Antibody Fv design against a Lactobacillaceae FeS cluster biogenesis domain-containing protein

The binder covers a surface made of a lysine-bearing helix, the loop that follows it, and a strand and loop segment carrying aspartates beside hydrophobic side chains. The target is an FeS cluster biogenesis domain-containing protein from Lactobacillaceae, possibly a single domain of it. All structures and binding outcomes here come from computational prediction, not measurement.

Target sequence: MKITITDAAKSKIKNRLNGEYKLLLNFDDGVGNYSDVGSCAIGISFDLLAVKPEDNDPAFDDSLDSDLGPIYIKGYSKSYLDQGLKLDVNYNELVLKGDAGMLDGNVALKDER

Starting Fv: VH: QVQLQESGPGLVAPSQSLSITCTVSGFSLRSYNINWVRQPPGKGLEWLGMIRASGSTAYNSALKSRLSISKDNSKSQVFLKMNSLHTDDTARYYCARQLLSFLLYWGQGTTLTVSS VL: DIVLTQSPASLSASVGETVTITCRASGNISVDLAWYQQKQGKSPQLLVYYVDLLKDGVPSRFSGSGSGTQYSLKINSLQPDDFGSYYCQHGEFDSVTFGGGTKLEIK

The predicted pose of the binder on its target:
């Protein structure tokens, strides 16, 4: 599965982050090291996380192909992802889109290194 | 420690086929993209292609008809195959691990000479 | 496809001088521009990524800059260890492109 990252989104990621990292598209559902226990009751929400390249969270067992290399995901979160995935910027926020439209209008970019 | 090591035949006749192996350690091929780059003697770097963590591939459009990249995740090996060799394919061949859109870790390279 | 044109192709300079190498893209590239150093007989090594970010351990006398279609690598106060070849690189989803290289030689 592929995710397109627009020039605007790449610039926002670059401007927020220095050094070495890999990227996680975190379905914020209370599972894994980067989700709060209560998150799974609130509906569909995603974060974009920067983690150390050597970090390993077993919950992130799958990935999306991108021109920034693999974007790691919880494999079961694919059921909430559409075809034609795009990470973009709207009103100075990262947004996640698919072929059917907006998936998340506010994707938080968090440095978890 | 992240390491990549290329190995190949060294010398091959024209029209034959090439197989070069990149053996990796310190990371999983399931988690990273691997790129192949060559450098003819005294010349610049030429990207050949990549195999992604997912197993999908991309190739240099000028060489695509002659190239095949595959991997064995369990053996930590990536394979570059090239058919119908020419003397112009004489080069040092590198594999490199990608981080973001950049090539951070490189092997030492292996030299291929295509000659009668 | 994006083509990267480096200039100059070769450059002679003395230790202590400041040099600038340029990389021109055939179309707009956002932030996916890197610089590599290759010393004689060695593998390329990443120096600069995202146009202007130094890889850990690279001396601060190296700097990258640029936007749109024009990018530069500047080396202040050249040291003996800086002589070698330099390449710019741009990556897209299905392709990676290198500039033609710049050979930096001691005068």
């Amino acid at each position: 599965m592929k995710i397109t990252i627009t020039d605007a989104a790449k610039s926002k990621i670059k401007n927020r982050l220095n050094g070495e990292y890999k990227l996680l598209l975190n379905f914020d559902d209370g599972v894994g090291n980067y989700s709060d226990v209560g998150s799974c009751a609130i509906g569909i929400s995603f974060d974009l996380l920067a983690v150390k390249p050597e970090d390993n969270d077993p919950a992130f067992d799958d990935s999306l192909d991108s021109d920034l290399g693999p974007i790691y995901i919880k494999g079961y979160s694919k059921s909430y992802l559409d075809q034609g995935l795009k990470l973009d910027v709207n009103y100075n926020e990262l947004v996640l889109k698919g072929d059917a439209g907006m998936l998340d209008g506010n994707v938080a970019l968090k440095d978890e290194r | 420690q992240v390491q990549l090591q290329e190995s190949g035949p060294g010398l091959v006749a024209p029209s034959q086929s090439l197989s070069i192996t990149c053996t990796v350690s310190g990371f999983s091929l399931r988690s990273y993209n691997i790129n192949w780059v060559r450098q003819p003697p005294g010349k610049g770097l030429e990207w050949l292609g990549m195999i992604r963590a997912s197993g999908s591939t991309a190739y240099n459009s000028a060489l695509k008809s002659r190239l095949s990249i595959s991997k064995d995740n369990s053996k930590s090996q990536v394979f570059l195959k090239m058919n119908s060799l020419h003397t112009d394919d004489t080069a040092r061949y590198y594999c490199a691990r990608q981080l973001l859109s950049f090539l951070l870790y490189w092997g030492q390279g292996t030299t291929l000479t295509v000659s009668s | 496809d994006i083509v990267l044109t480096q200039s100059p192709a070769s450059l002679s300079a003395s230790v202590g001088e400041t040099v600038t190498i340029t990389c021109r893209a055939s179309g707009n590239i956002s932030v996916d521009l890197a610089w590599y150093q290759q010393k004689q007989g060695k593998s390329p090594q990443l120096l600069v990524y995202y146009v202007d970010l130094l890889k850990d351990g690279v001396p601060s006398r190296f700097s990258g800059s640029g936007s749109g279609t024009q990018y530069s690598l500047k080396i202040n106060s050249l040291q003996p260890d800086d002589f070698g070849s330099y390449y710019c690189q741009h990556g897209e989803f299905d392709s990676v492109t290198f500039g033609g290289g710049t050979k930096l030689e001691i005068k």

Numbering is sequential along each chain. Binder residues are marked heavy or light, and unmarked residues belong to the target. At the start, the light chain meets the helix at D7, K10 and K14, the heavy chain reaches E20, Y21, P53 and G69 to Y72, and both chains touch D65. Each variant is built on the working design, the best so far, and compared with it.

1. With the starting design as the baseline, heavy L100P with light S30G sharply lowers predicted affinity. Heavy L100 rests against Y21 and makes a backbone-to-backbone hydrogen bond with G69, while light S30 touches D7. The variant yields no reliable binding arrangement. Proline restricts the backbone and lacks an amide hydrogen, and glycine adds flexibility, so either could be responsible. Neither is kept.

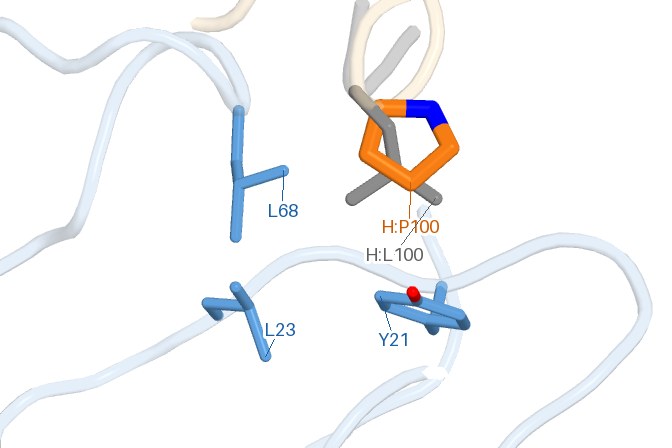
Heavy L100P near Y21, L23 and L68, with the old side chain gray, the new one orange and target residues blue, as in all close-ups. Here and below, any dashes link polar atoms that lie close in one sampled model; the description keeps to bonds found in a majority of the models.

2. Applied to this binder, heavy S101Y is predicted to be neutral for binding. The serine only grazes D67 and L68. The tyrosine lies against L68, and light Y50 gains a hydrogen bond to Y21. There seems to be room for a ring, but the added contacts bring no clear benefit, and the serine stays.

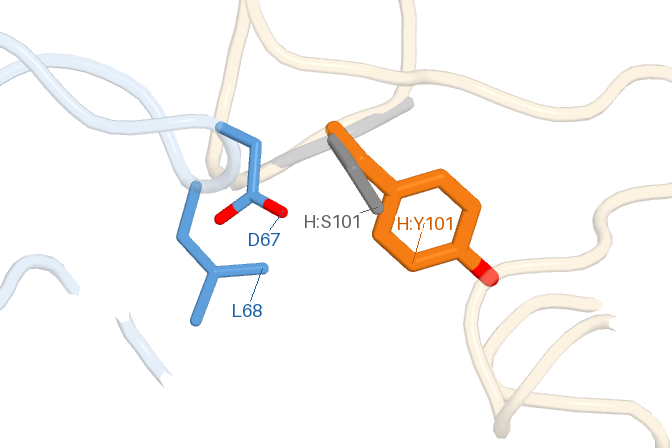
Heavy S101Y beside D67 and L68.

3. For heavy L100T, the computed call is neutral. Threonine preserves both the packing on Y21 and the backbone bond with G69, and heavy S101 settles against L68. A smaller, more polar side chain can apparently serve here while the backbone pairing holds. The working design keeps leucine.

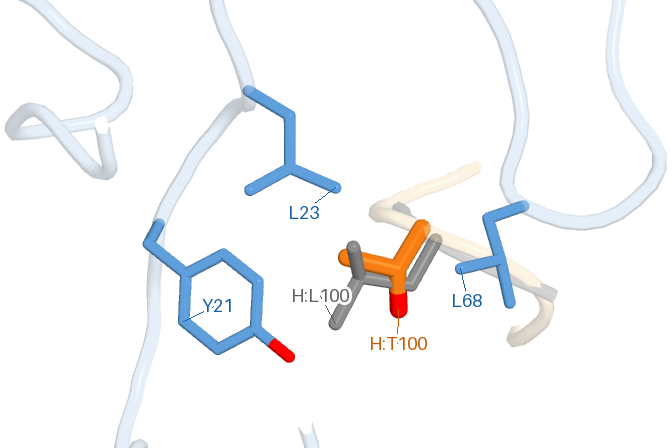
Heavy L100T with Y21, L23 and L68.

4. Against the working design, light D32V greatly lowers predicted affinity. The aspartate forms a salt bridge with K10, although it also sits near the like charge of D67. With valine, the binder adopts another pose, in which this residue just brushes I42 and G43. The salt bridge probably matters more than the nearby repulsion, and the substitution is dropped.

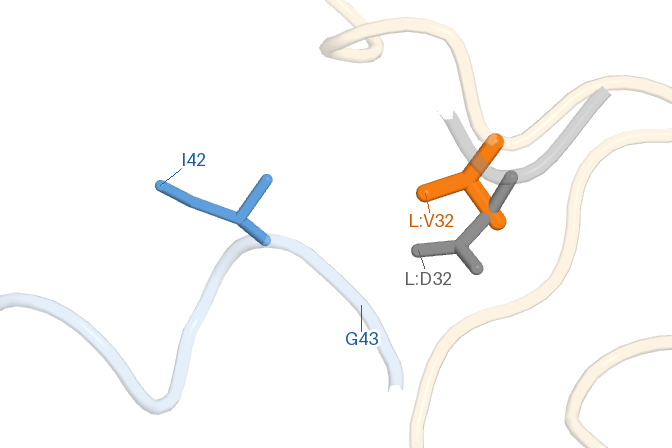
Light D32V with I42 and G43, shown with the two binder models superimposed.

5. Light D32E is predicted to be strongly detrimental to binding. Glutamate retains the negative charge, yet the model finds no dependable pose. Together with the valine result, this suggests that the position needs both the charge and the short reach of aspartate to meet K10 so close to D67. Light D32 stays.

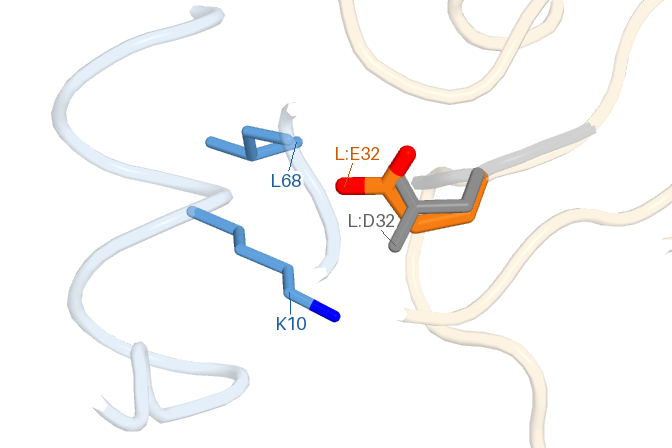
Light D32E overlaid on the working design's complex, with K10 and L68.

6. Heavy L100V with light E92D receives a strongly unfavorable prediction. Originally the leucine contacts Y21 and G69, and the glutamate has only a marginal contact with D67. After the change, no pose is convincing. Threonine, similar in shape to valine, is tolerated at heavy 100, which casts some suspicion on light E92D, but neither substitution is tested alone. Both are dropped.

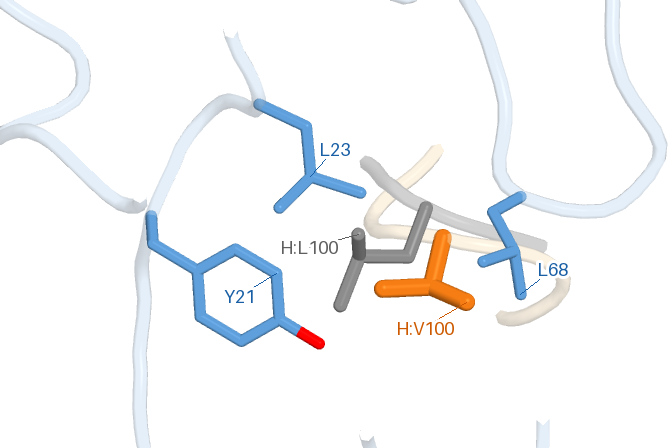
Heavy L100V near Y21, L23 and L68.

7. Relative to the working design, heavy S54W with heavy S101K lowers predicted affinity. Heavy S54 normally hydrogen-bonds to D65, and heavy S101 skims D67 and L68. The binder shifts to a different pose, placing the tryptophan on Y76 and the lysine on I44. Replacing a small hydrogen-bonding residue with a bulky ring may contribute, though the lysine's share is unknown. Both serines stay.

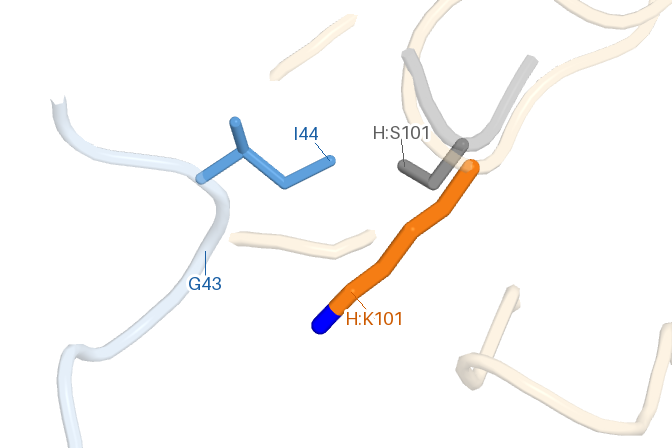
Heavy S101K with G43 and I44, shown with the two binder models superimposed.

8. In this binder, light F93S is expected to be detrimental to binding. The phenyl ring spans K2, D65, S66 and D67, whereas serine packs only against S66 and bonds to D67 through its backbone. Heavy R52 gains a salt bridge with D65, among other new contacts, but heavy S54 and heavy S56 lose their hydrogen bonds to it, and heavy A53 leaves P70. The ring may therefore help seat the neighboring heavy loop, and it is retained.

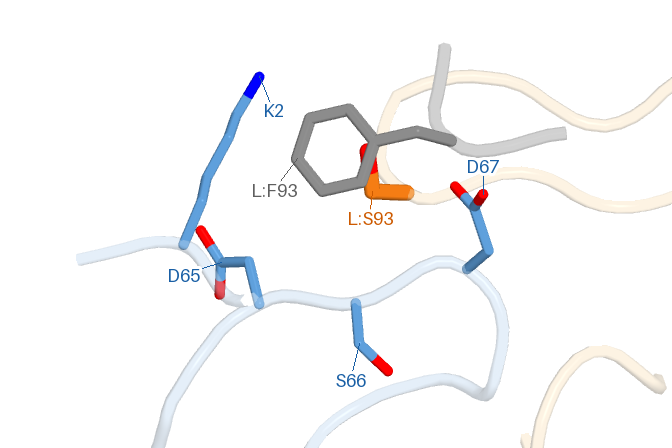
Light F93S with K2, D65, S66 and D67.

9. The computed verdict on light S30R is strongly unfavorable. Serine sits against D7, so arginine might seem a natural charge partner. Instead the pose changes, and the arginine has no persistent target contact. A long cation may fit poorly beside a helix that also presents K10 and K14. The substitution is discarded.

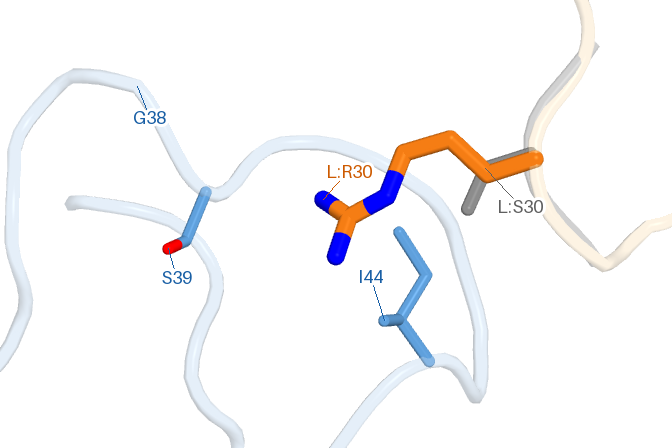
Light S30R with G38, S39 and I44, shown with the two binder models superimposed.

10. With the working design as the baseline, heavy R52S with light F93I lowers predicted affinity. Arginine packs against D65, which serine scarcely reaches. Isoleucine keeps the phenylalanine's partners and adds a backbone bond to D67. Heavy Y32 and light Y50 gain hydrogen bonds to K22 and Y21, respectively, but heavy A53 again leaves P70. The loss could stem from the missing arginine, the missing ring or both, and neither substitution is kept.

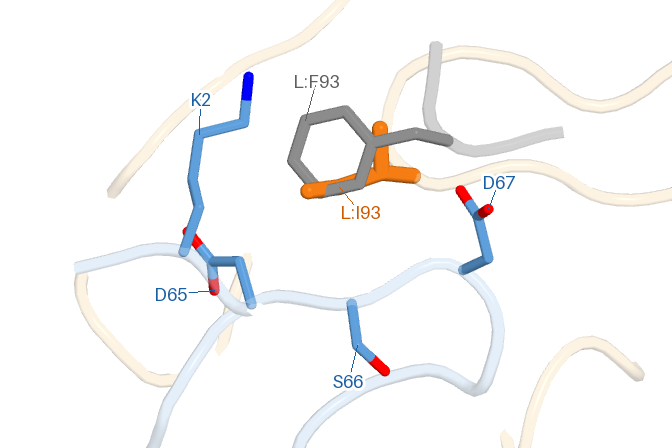
Light F93I with K2, D65, S66 and D67.

11. Together, light S30H and light Y50F are predicted to be beneficial for binding. Histidine maintains the contact with D7 and is shorter and less often charged than arginine. Phenylalanine keeps the tyrosine's packing on K14, adds a backbone hydrogen bond to it and also reaches L68. Removing the hydroxyl may suit the nonpolar surface of the leucine and the lysine's stem, but the credit cannot be divided. Both substitutions enter the working design.

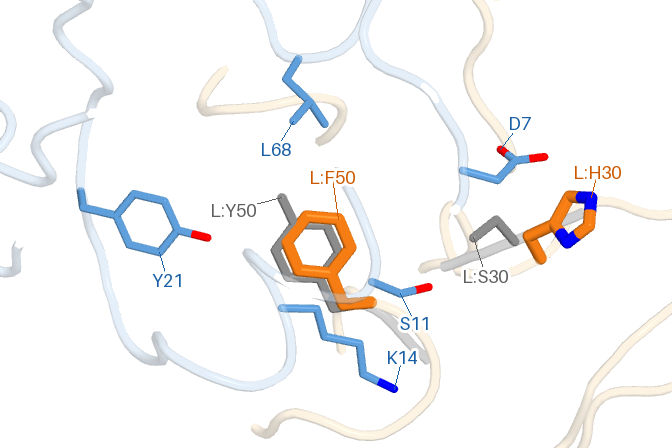
Light Y50F and light S30H with D7, S11, K14, Y21 and L68.

12. For heavy S31D, the computed call is unfavorable. Both side chains lie against Y72, and the backbone hydrogen bond to it persists, so the contacts do not explain the loss. One possibility is the cost of partly burying a charge against an acidic target. Serine stays.

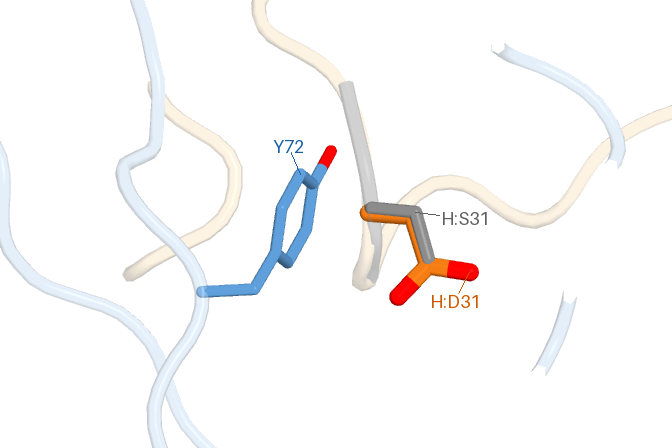
Heavy S31D beside Y72.

13. Measured against the working design in the model, heavy Y32L raises predicted affinity. The tyrosine hydrogen-bonds to the backbone of P53, while leucine makes no lasting target contact. Elsewhere, heavy N33 comes to rest on P70 and light K55 forms a salt bridge with E20, although heavy L99 loses E20 and light F50 loses its backbone bond to K14. The benefit is probably indirect, with the smaller residue letting the loops settle differently. It is carried forward.

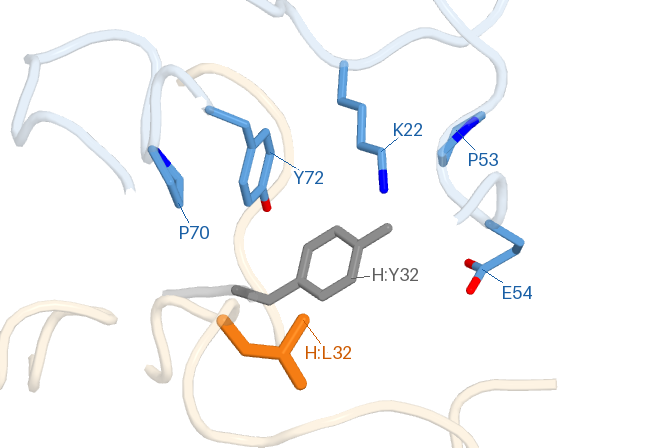
Heavy Y32L with K22, P53, E54, P70 and Y72.

14. Heavy N33D is predicted to be strongly detrimental to binding. Aspartate packs against P70 just as asparagine does, so the contacts alone give no reason. Since the two are nearly the same shape, the likely cost is a negative charge against a nonpolar ring that cannot compensate for it. Asparagine is retained.

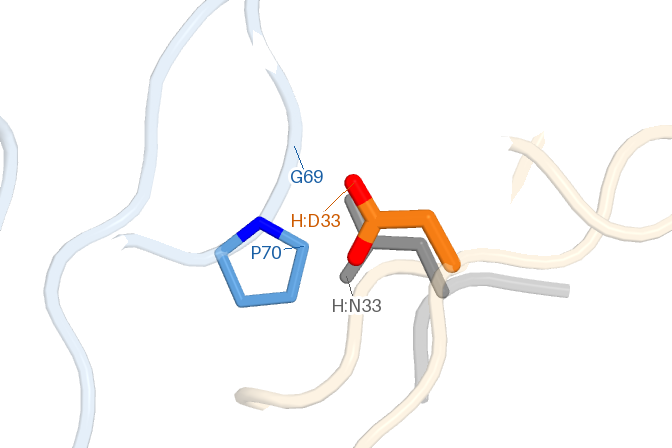
Heavy N33D beside G69 and P70.

15. The prediction for light L53N is neutral. Leucine and asparagine both make only glancing contact with K14, L17 and N18. This position seems peripheral enough to accept either a nonpolar or a polar side chain. The working design is unchanged.

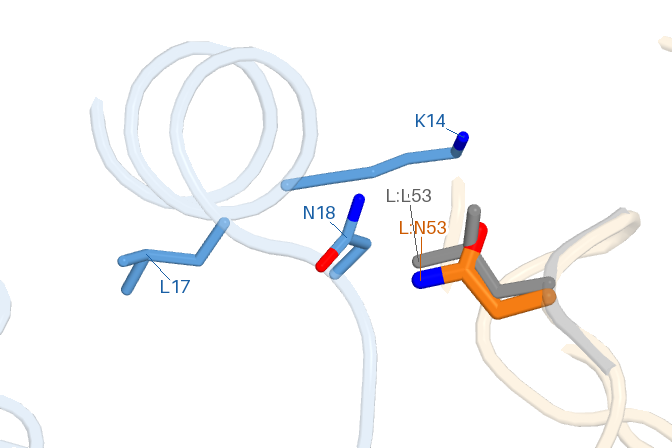
Light L53N with K14, L17 and N18.

16. Compared with the working design, heavy L99W raises predicted affinity. Leucine contacts P53, whereas tryptophan lies along G19, E20 and Y21 and hydrogen-bonds to the backbone of Y21. E20 gains a salt bridge with heavy R97 and a hydrogen bond with heavy Y105, and is no longer close to the like charge of light D56. Light Y49 trades packing on G19 for a hydrogen bond to N18, and heavy L100 loses contact with L23. The indole, with its broad face and hydrogen-bond donor, plausibly suits this loop and helps organize the partners around it. It joins the working design.

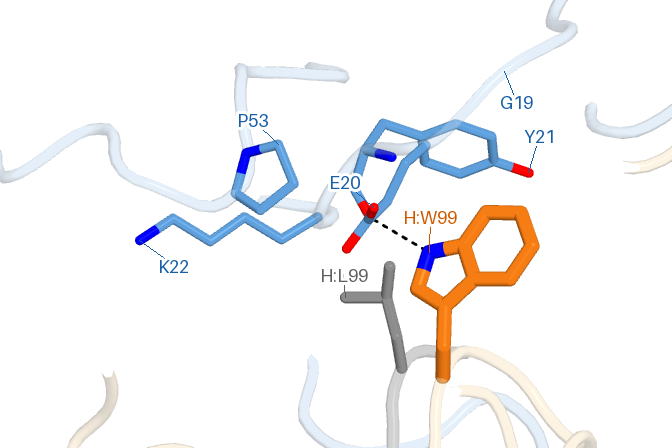
Heavy L99W with G19, E20, Y21, K22 and P53.

17. Applied to this binder, light F93Y is predicted to be neutral for binding. Tyrosine covers K2, D65, S66 and D67 as phenylalanine does, and its hydroxyl finds no new partner. This fits the idea that the ring supplies the useful contact. Phenylalanine stays.

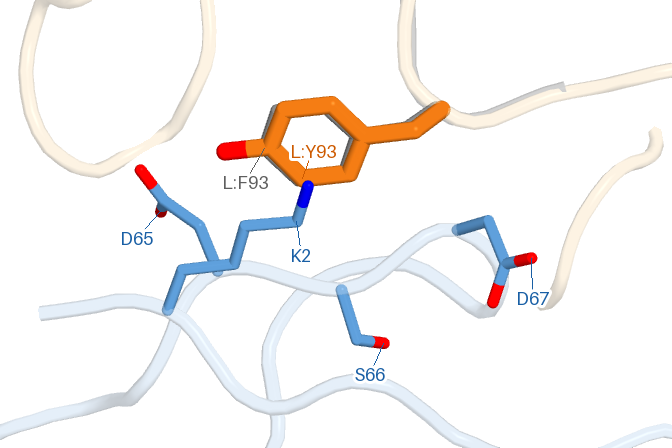
Light F93Y with K2, D65, S66 and D67.

The best design overall is variant 16, which carries heavy Y32L, heavy L99W, light S30H and light Y50F. Its predicted binding is far better than that of the starting design, and its interface is modelled with confidence.

Final Fv: VH: QVQLQESGPGLVAPSQSLSITCTVSGFSLRSLNINWVRQPPGKGLEWLGMIRASGSTAYNSALKSRLSISKDNSKSQVFLKMNSLHTDDTARYYCARQWLSFLLYWGQGTTLTVSS VL: DIVLTQSPASLSASVGETVTITCRASGNIHVDLAWYQQKQGKSPQLLVYFVDLLKDGVPSRFSGSGSGTQYSLKINSLQPDDFGSYYCQHGEFDSVTFGGGTKLEIK

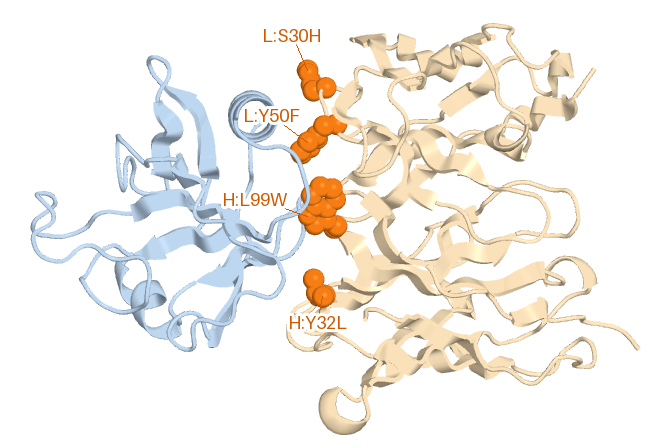
The whole final complex, with the target pale blue, the binder pale orange and side chains that differ from the start as orange spheres.

On the target's helix, the predictions favor aspartate at light 32 to pair with K10, with neither valine nor glutamate standing in for it. They also favor light H30, which hydrogen-bonds to D7 in the final model, together with light F50 against K14 and L68. Light V31 packs on both lysines, and light D52 forms a salt bridge with K14.

Along the G19 to Y21 loop, the predictions favor tryptophan at heavy 99, with heavy R97 and heavy Y105 engaging E20. Leucine or threonine serves at heavy 100 against Y21, and leucine is preferred to tyrosine at nearby heavy 32. Around D65, the favored arrangement is an aromatic ring at light 93, alongside heavy R52 and the small hydroxyl side chains of heavy S54 and heavy S56, although those heavy residues are never changed alone.

The predictions argue against arginine at light 30, serine at light 93, and aspartate at heavy 31 or heavy 33, where neutral side chains fare better beside Y72 and P70.